# Tuning a two-helix minibinder against the putative HNH nuclease YajD

A methionine sits near the very end of the target chain, sharing a helix with two isoleucines and a cysteine to form a greasy patch. The target was the putative HNH nuclease YajD from Clostridium, or possibly one domain of it, and the binder was a 68-residue miniprotein with two helices and an aspartate-rich tail. Nothing here was tested at the bench, and all structures and changes in binding are computed predictions.

Target sequence: MKYKGCPRCKRKMPLEVKGQCEDCKRNKYKYLKTLPSVKRDRVQKVYNNPQWARIRLEAIKRANGLCEVCKAQGRLKAGNEVHHIIKVANGNNHTHYDLDNLIYVCTKCHRIIEAMSLN

Starting binder: QQSPLSLKILRRLLRYFKKILRRLRRNGGSRKKIRIAQEWIDELSAAIRQYGGSDDDDDDDDDDDDDD

Predicted structure:
């Protein structure tokens, strides 16, 4: 039976699981729970909106599949995740789906940004 | 052949990492994280200068803090 690693924790999980394993999804959802309930609902609606799926793909296309932080630093490395510069929790419709507020990043850059942002 | 990031994106990233660095210093963040944040700020500033932009952006202050 084939398995894949969780992109965050590397724990084995079935191939049919999309994205992160359940434990890592729970940790990300734990961050959302630290927001006031109104902000949490608003953030979830942004990610569930079909417009997000479309603009996310546009950000990857703009980046030509490369990490844009590495590119700004003169390096070439494949990207992995689309990140909001102004976080969804702190933004509005002008920033949620603004291509210029999205950046495609590799796993390393994403982890560094997350670590610096959350402590 | 190379398509640099737009100056708008570079300036947003620079502002973002400056806010991160300020918070790390104020809250006693690790020296490693402070060093990484400073390096990224320096590299972003250099990239902005390379494309003719100002790296000393007159952005808004830290968030208008109207959270409860």
């Amino acid at each position: 039976m084939k398995y894949k690693g969780c992109p965050r924790c590397k724990r084995k999980m079935p191939l049919e699981v999309k994205g992160q394993c359940e434990d890592c999804k729970r940790n990300k959802y734990k961050y959302l729970k630290t927001l006031p309930s109104v902000k949490r609902d608003r953030v979830q609606k942004v990610y569930n909106n079909p417009q997000w799926a479309r603009i996310r793909l546009e950000a990857i296309k703009r980046a030509n599949g490369l990490c844009e932080v590495c590119k700004a630093q003169g390096r070439l490395k494949a990207g992995n995740e689309v990140h909001h510069i102004i976080k969804v929790a702190n933004g509005n419709n002008h920033t949620h789906y603004d291509l210029d507020n999205l950046i495609y990043v590799c796993t390393k850059c994403h982890r560094i940004i997350e670590a610096m942002s959350l402590n | 052949q190379q398509s640099p990031l737009s100056l708008k994106i570079l300036r947003r990233l620079l502002r973002y990492f400056k806010k991160i660095l300020r918070r790390l210093r104020r809250n006693g963040g690790s020296r490693k994280k402070i060093r990484i944040a400073q390096e990224w700020i320096d590299e972003l500033s250099a990239a902005i200068r390379q494309y003719g932009g100002s790296d000393d952006d007159d952005d808004d202050d830290d968030d208008d803090d109207d959270d409860d």

In the starting model, the binder's first helix laid I9, L13, Y16, F17 and I20 along the target, from R62 past I103 and I85 to I113 and that methionine, M116. The binder's K8 and R12 formed salt bridges with target D100 and D98. From the second helix, W40 lay against target V69, C109, I112, I113 and M116, while E43 hydrogen-bonded to target Q73. A script chose the substitutions, and each mutant was built on and compared with the current lead, the best design up to that point. All substitutions are in the binder.

1. K19→R scored level with the starting design. This first-helix position made no steady contact with the target as either lysine or arginine, and the swap preserved the positive charge, so there was probably little for the interface to register. The starting design remained the lead.

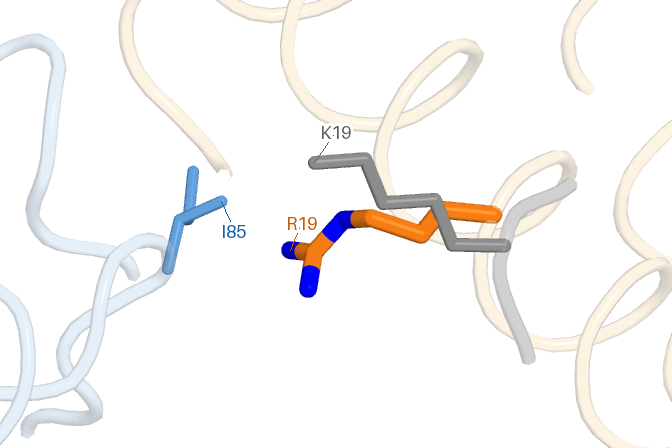
K19→R near target I85, with the old side chain in gray, the new one in orange and the target in blue. Dashes in these pictures mark polar contacts in a single prediction; the discussion ignores those that don't recur across predictions.

2. I41→V brought no predicted change and was not kept. Neither side chain held a contact with the target from this spot on the second helix. Elsewhere, the backbone hydrogen bond between binder S3 and target K71 disappeared at no apparent cost, suggesting that it mattered little.

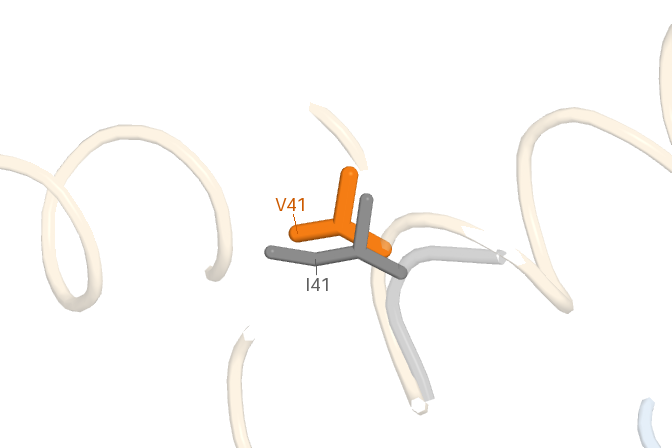
I41→V, with no target residue close enough to be drawn.

3. I9→Y/I20→H was predicted to diminish binding and was discarded. In the lead, I9 rested against target R62 and D100, and I20 against M116. The mutant could not be placed on the target with confidence, so its contacts offer no explanation. A bulky tyrosine may have crowded one site, or a polar histidine may have suited the methionine poorly, but the two effects cannot be separated.

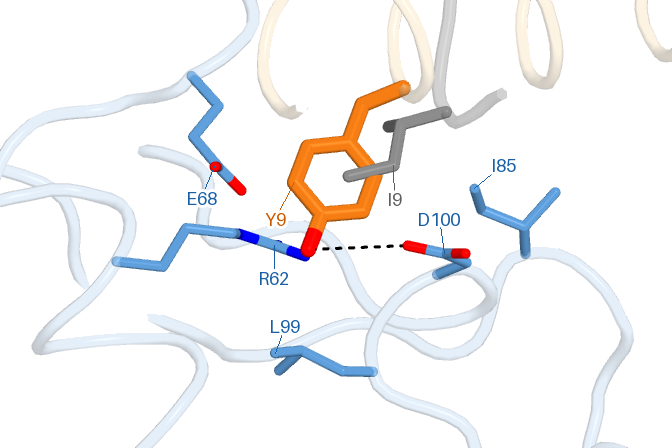
I9→Y with target R62, E68, I85, L99 and D100.

4. I9→S/L13→I was expected to bind about as well as the current lead, which stayed in place. The small serine only grazed target R62, and I13 kept the contact with I103 while giving up I85. Binder R12 also lost its contact with I85 and its salt bridge to D98. That so much could go without a penalty suggests that this stretch of the first helix had some slack.

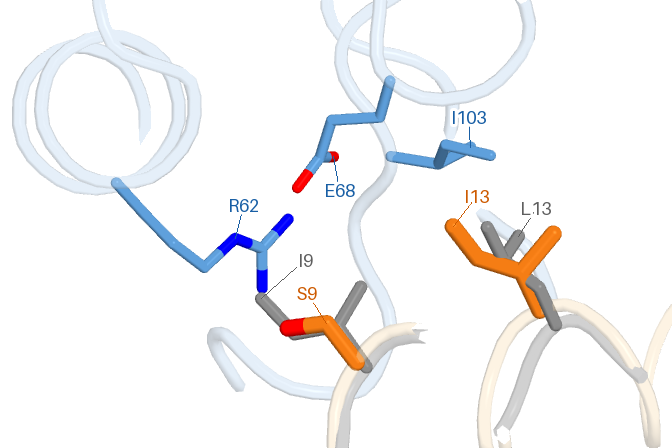
I9→S/L13→I with target R62, E68 and I103, the old binder laid onto the new pose.

5. I20→V left predicted binding essentially unchanged and was not adopted. Valine, one carbon smaller, still reached target M116, so a modest hydrophobic side chain seemed to suffice. Around it, binder R23 picked up target L118, while F17 lost I113 and W40 lost M116.

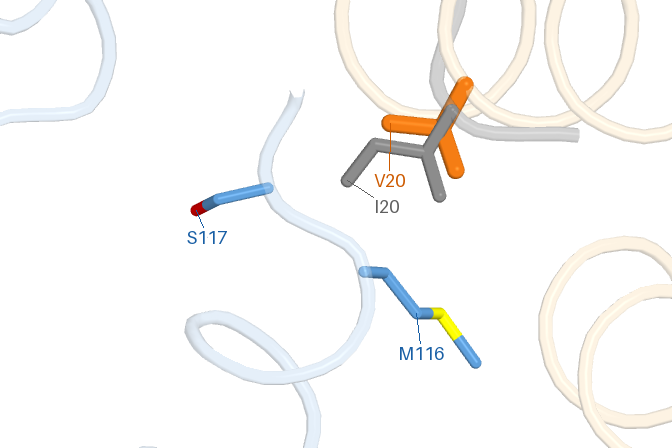
I20→V with target M116 and S117.

6. With S6→H, the design scored neither above nor below the current lead. Serine, in the binder's N-terminal loop, had just brushed target D100, whereas histidine leaned on K71. Binder L10 gained a contact with target A72, but the S3 hydrogen bond to K71 went, as did the contacts of L5 with E68 and I9 with D100. The gains and losses may have cancelled, and serine stayed.

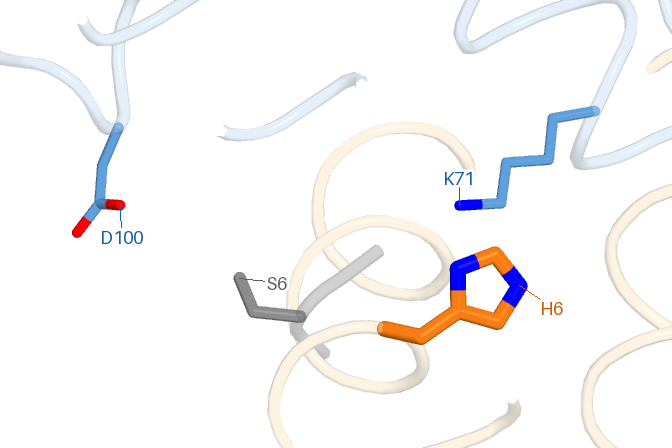
S6→H with target K71 and D100.

7. L5→M/K18→Q gave a predicted gain and became the current lead. Leucine in the N-terminal loop had touched only target E68, but the longer, more flexible methionine lay across E68, K71 and A72. The carbon stems of glutamate and lysine can offer a nonpolar surface despite their charged tips. Position 18 had no steady contact before or after, which makes M5 the likelier cause, although it was not tested alone. Binder Y16 also switched its hydrogen bond from target S117 to H83.

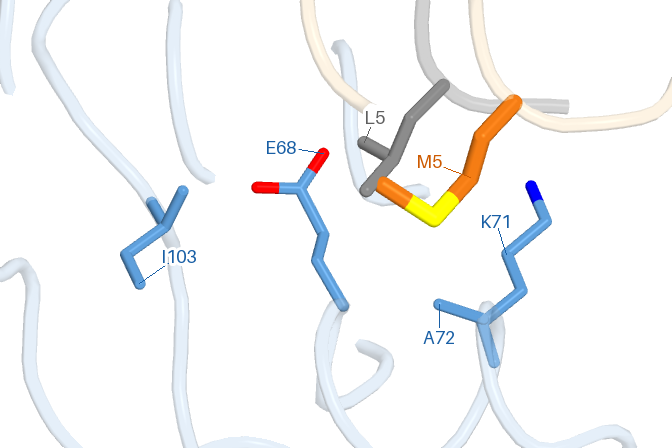
L5→M with target E68, K71, A72 and I103.

8. A47→N was expected to be a stronger binder, and it was carried forward. Alanine, late in the second helix, had scarcely reached target A72. Asparagine formed a hydrogen bond to that residue's backbone, something a methyl group cannot do. The new bond plausibly accounts for the improvement, which came even though binder F17 lost touch with target M116.

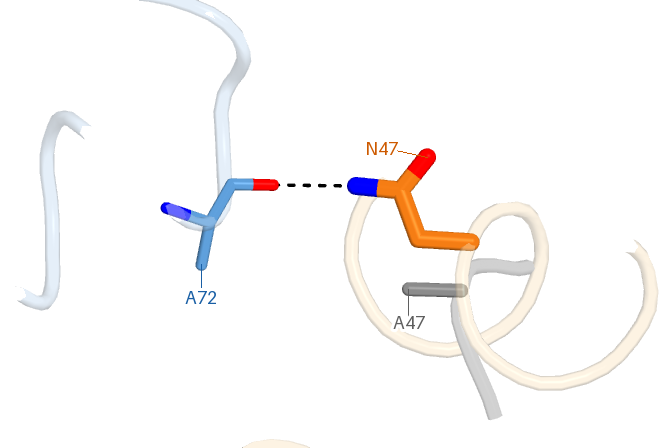
A47→N with target A72.

9. E43→S was predicted to boost binding and took over as the lead. By this stage the glutamate was resting against target Q73 without its original hydrogen bond. Serine made only glancing contact with A72 and Q73, and binder R12 lost a contact with D100. The contacts do not explain the gain. One possibility is that a charged side chain was costly to hold against the target without a partner.

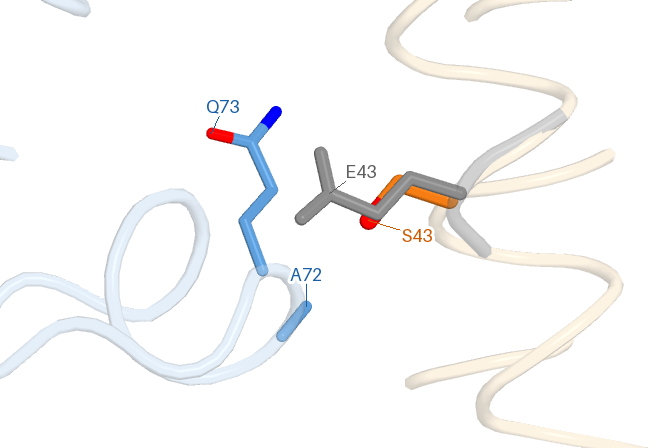
E43→S with target A72 and Q73.

10. Y16→I/W40→M produced a large predicted loss and was rejected. In the lead, Y16 hydrogen-bonded to target H83 and nestled against H83, I85 and I113, while W40 spanned V69, Q73, C109, I112, I113 and M116. With both rings gone, no reliable binding arrangement emerged. Smaller aliphatic side chains presumably could not cover the same surface, but this mutant alone could not show which substitution did the damage.

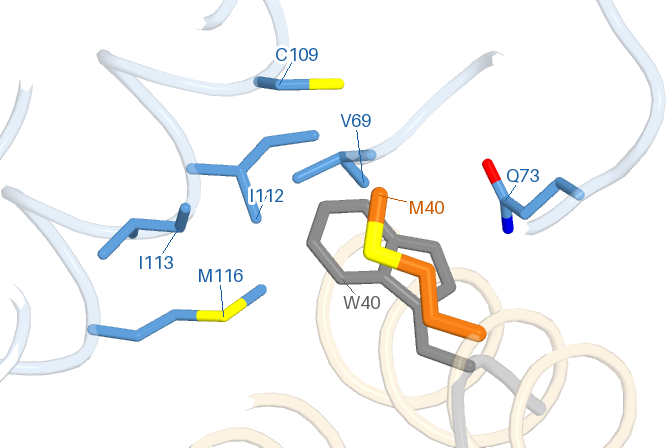
W40→M with target V69, Q73, C109, I112, I113 and M116.

11. L44→I/D57→A scored above the current lead and replaced it. Leucine on the second helix had been only marginally in contact with target A72, whereas isoleucine settled against it. Binder F17 regained target M116, and S43 now sat against Q73. Position 57, in the acidic tail, held no steady contact in either form. A snugger fit from the β-branched isoleucine is a reasonable reading, though removing a charge from the tail may also have contributed.

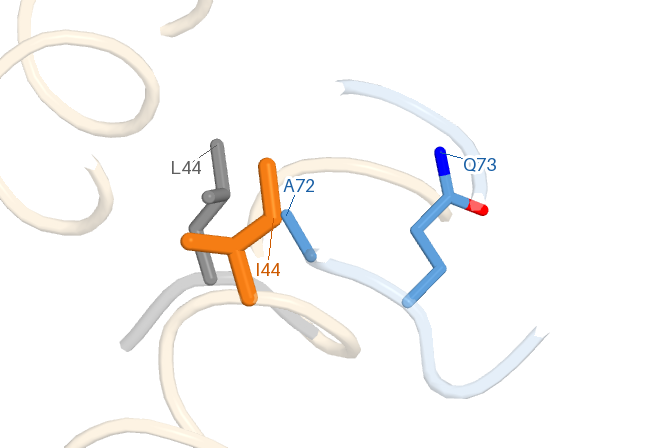
L44→I with target A72 and Q73.

12. S43→N/D64→A made no appreciable difference to predicted binding, and neither substitution was kept. Asparagine retained serine's contact with target Q73 and added a hydrogen bond to it, while position 64 in the tail had no steady contact either way. An extra hydrogen bond evidently did not guarantee a gain. The result fits the idea that position 43 was content with a small or medium uncharged polar residue.

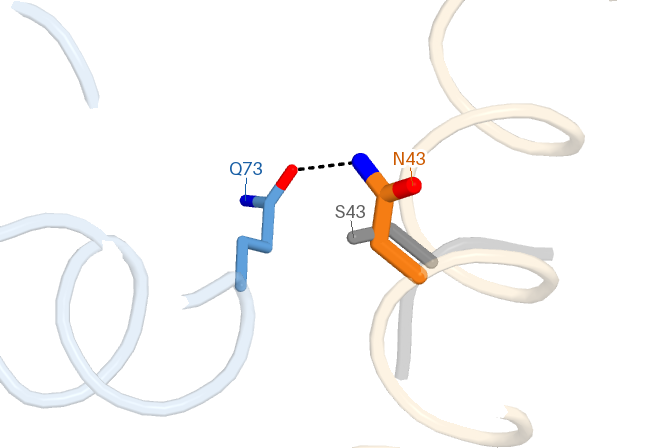
S43→N with target Q73.

13. Y16→I, on its own, was expected to be a far weaker binder and was dropped. Isoleucine held on to target I85 but lost I113 and all contact with H83, including the hydrogen bond. Tyrosine probably suited this site because its ring bridged two isoleucines while its hydroxyl could pair with the histidine. This substitution could have accounted for the large loss in mutant 10 by itself, leaving the effect of W40→M unresolved.

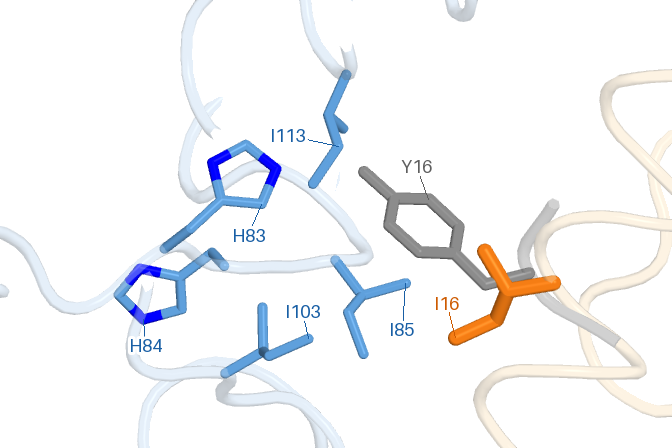
Y16→I with target H83, H84, I85, I103 and I113.

14. W40→F scored below the current lead, so tryptophan stayed. Phenylalanine still touched target V69, Q73, I112 and M116, but no longer reached C109 or I113. Aromatic character alone was apparently not enough, and the broad double ring of tryptophan seemed necessary to cover the whole patch.

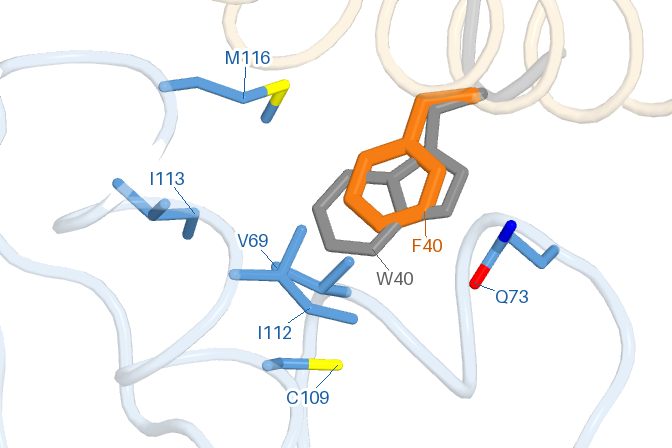
W40→F with target V69, Q73, C109, I112, I113 and M116.

15. For D64→N, the prediction was neither a gain nor a loss, and the lead stood. The substitution removed one negative charge from the tail, where neither residue engaged the target steadily. Together with mutant 12, it suggested that position 64 had little bearing on the interface.

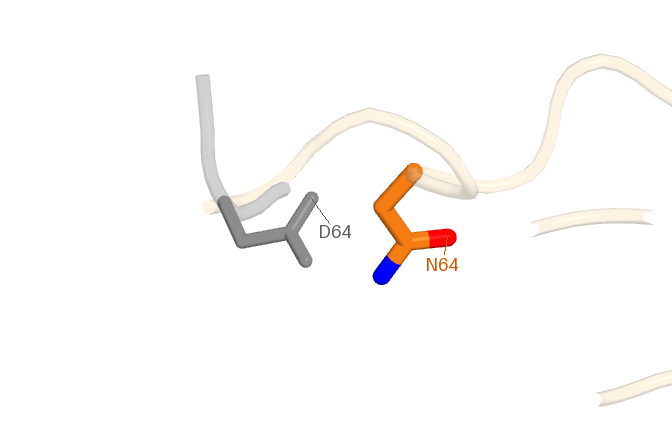
D64→N, the old binder laid onto the new pose, with no target residue close enough to be drawn.

16. R12→S scored on a par with the current lead and was not taken up. Arginine on the first helix had lain against target I85, while serine only skimmed I85 and D100. As in mutant 4, the arginine's contacts appeared dispensable, perhaps because Y16 also covered I85.

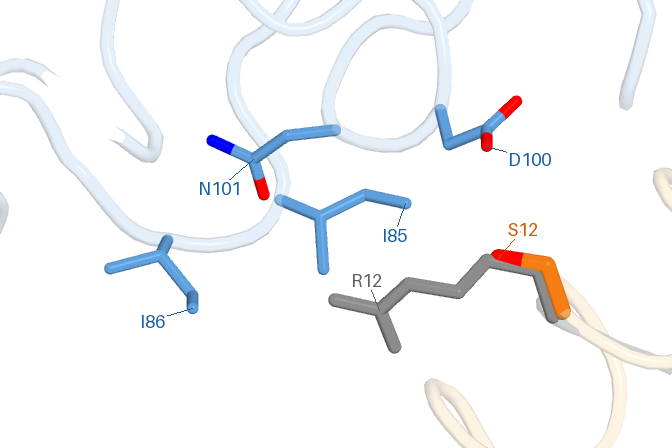
R12→S with target I85, I86, D100 and N101.

The best design overall was mutant 11, carrying L5→M/K18→Q/E43→S/L44→I/A47→N/D57→A. It was expected to be a much stronger binder than the starting design, and its interface was modelled with confidence.

Final binder: QQSPMSLKILRRLLRYFQKILRRLRRNGGSRKKIRIAQEWIDSISANIRQYGGSDDADDDDDDDDDDD

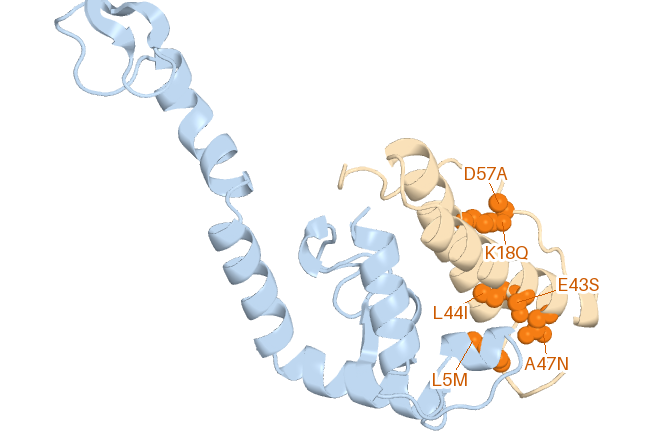
The final complex, with the target in pale blue, the binder in pale orange and the side chains that differ from the start as orange spheres.

For this target, the predictions favored two aromatic anchors on the binder: tyrosine at 16, meeting target H83, I85 and I113, and tryptophan at 40, covering the patch from V69 to M116. Hydrophobic residues backed them up, with F17 on target V69, I113 and M116, and isoleucine or valine at 20 on M116.

The predicted gains clustered around the target helix running through E68, K71, A72 and Q73. There the models favored an asparagine at binder position 47 to bond with the A72 backbone, and serine over glutamate at 43, where asparagine appeared to serve equally well. Methionine at 5 and isoleucine at 44 added nonpolar contact, though each arrived with a second substitution.

Binder positions 6, 12, 19, 41 and 64 tolerated the changes tried, as did 9 and 13 when changed together to serine and isoleucine. The predictions argued against pairing tyrosine at 9 with histidine at 20, against shrinking W40 to phenylalanine, and most strongly against trading Y16 for isoleucine.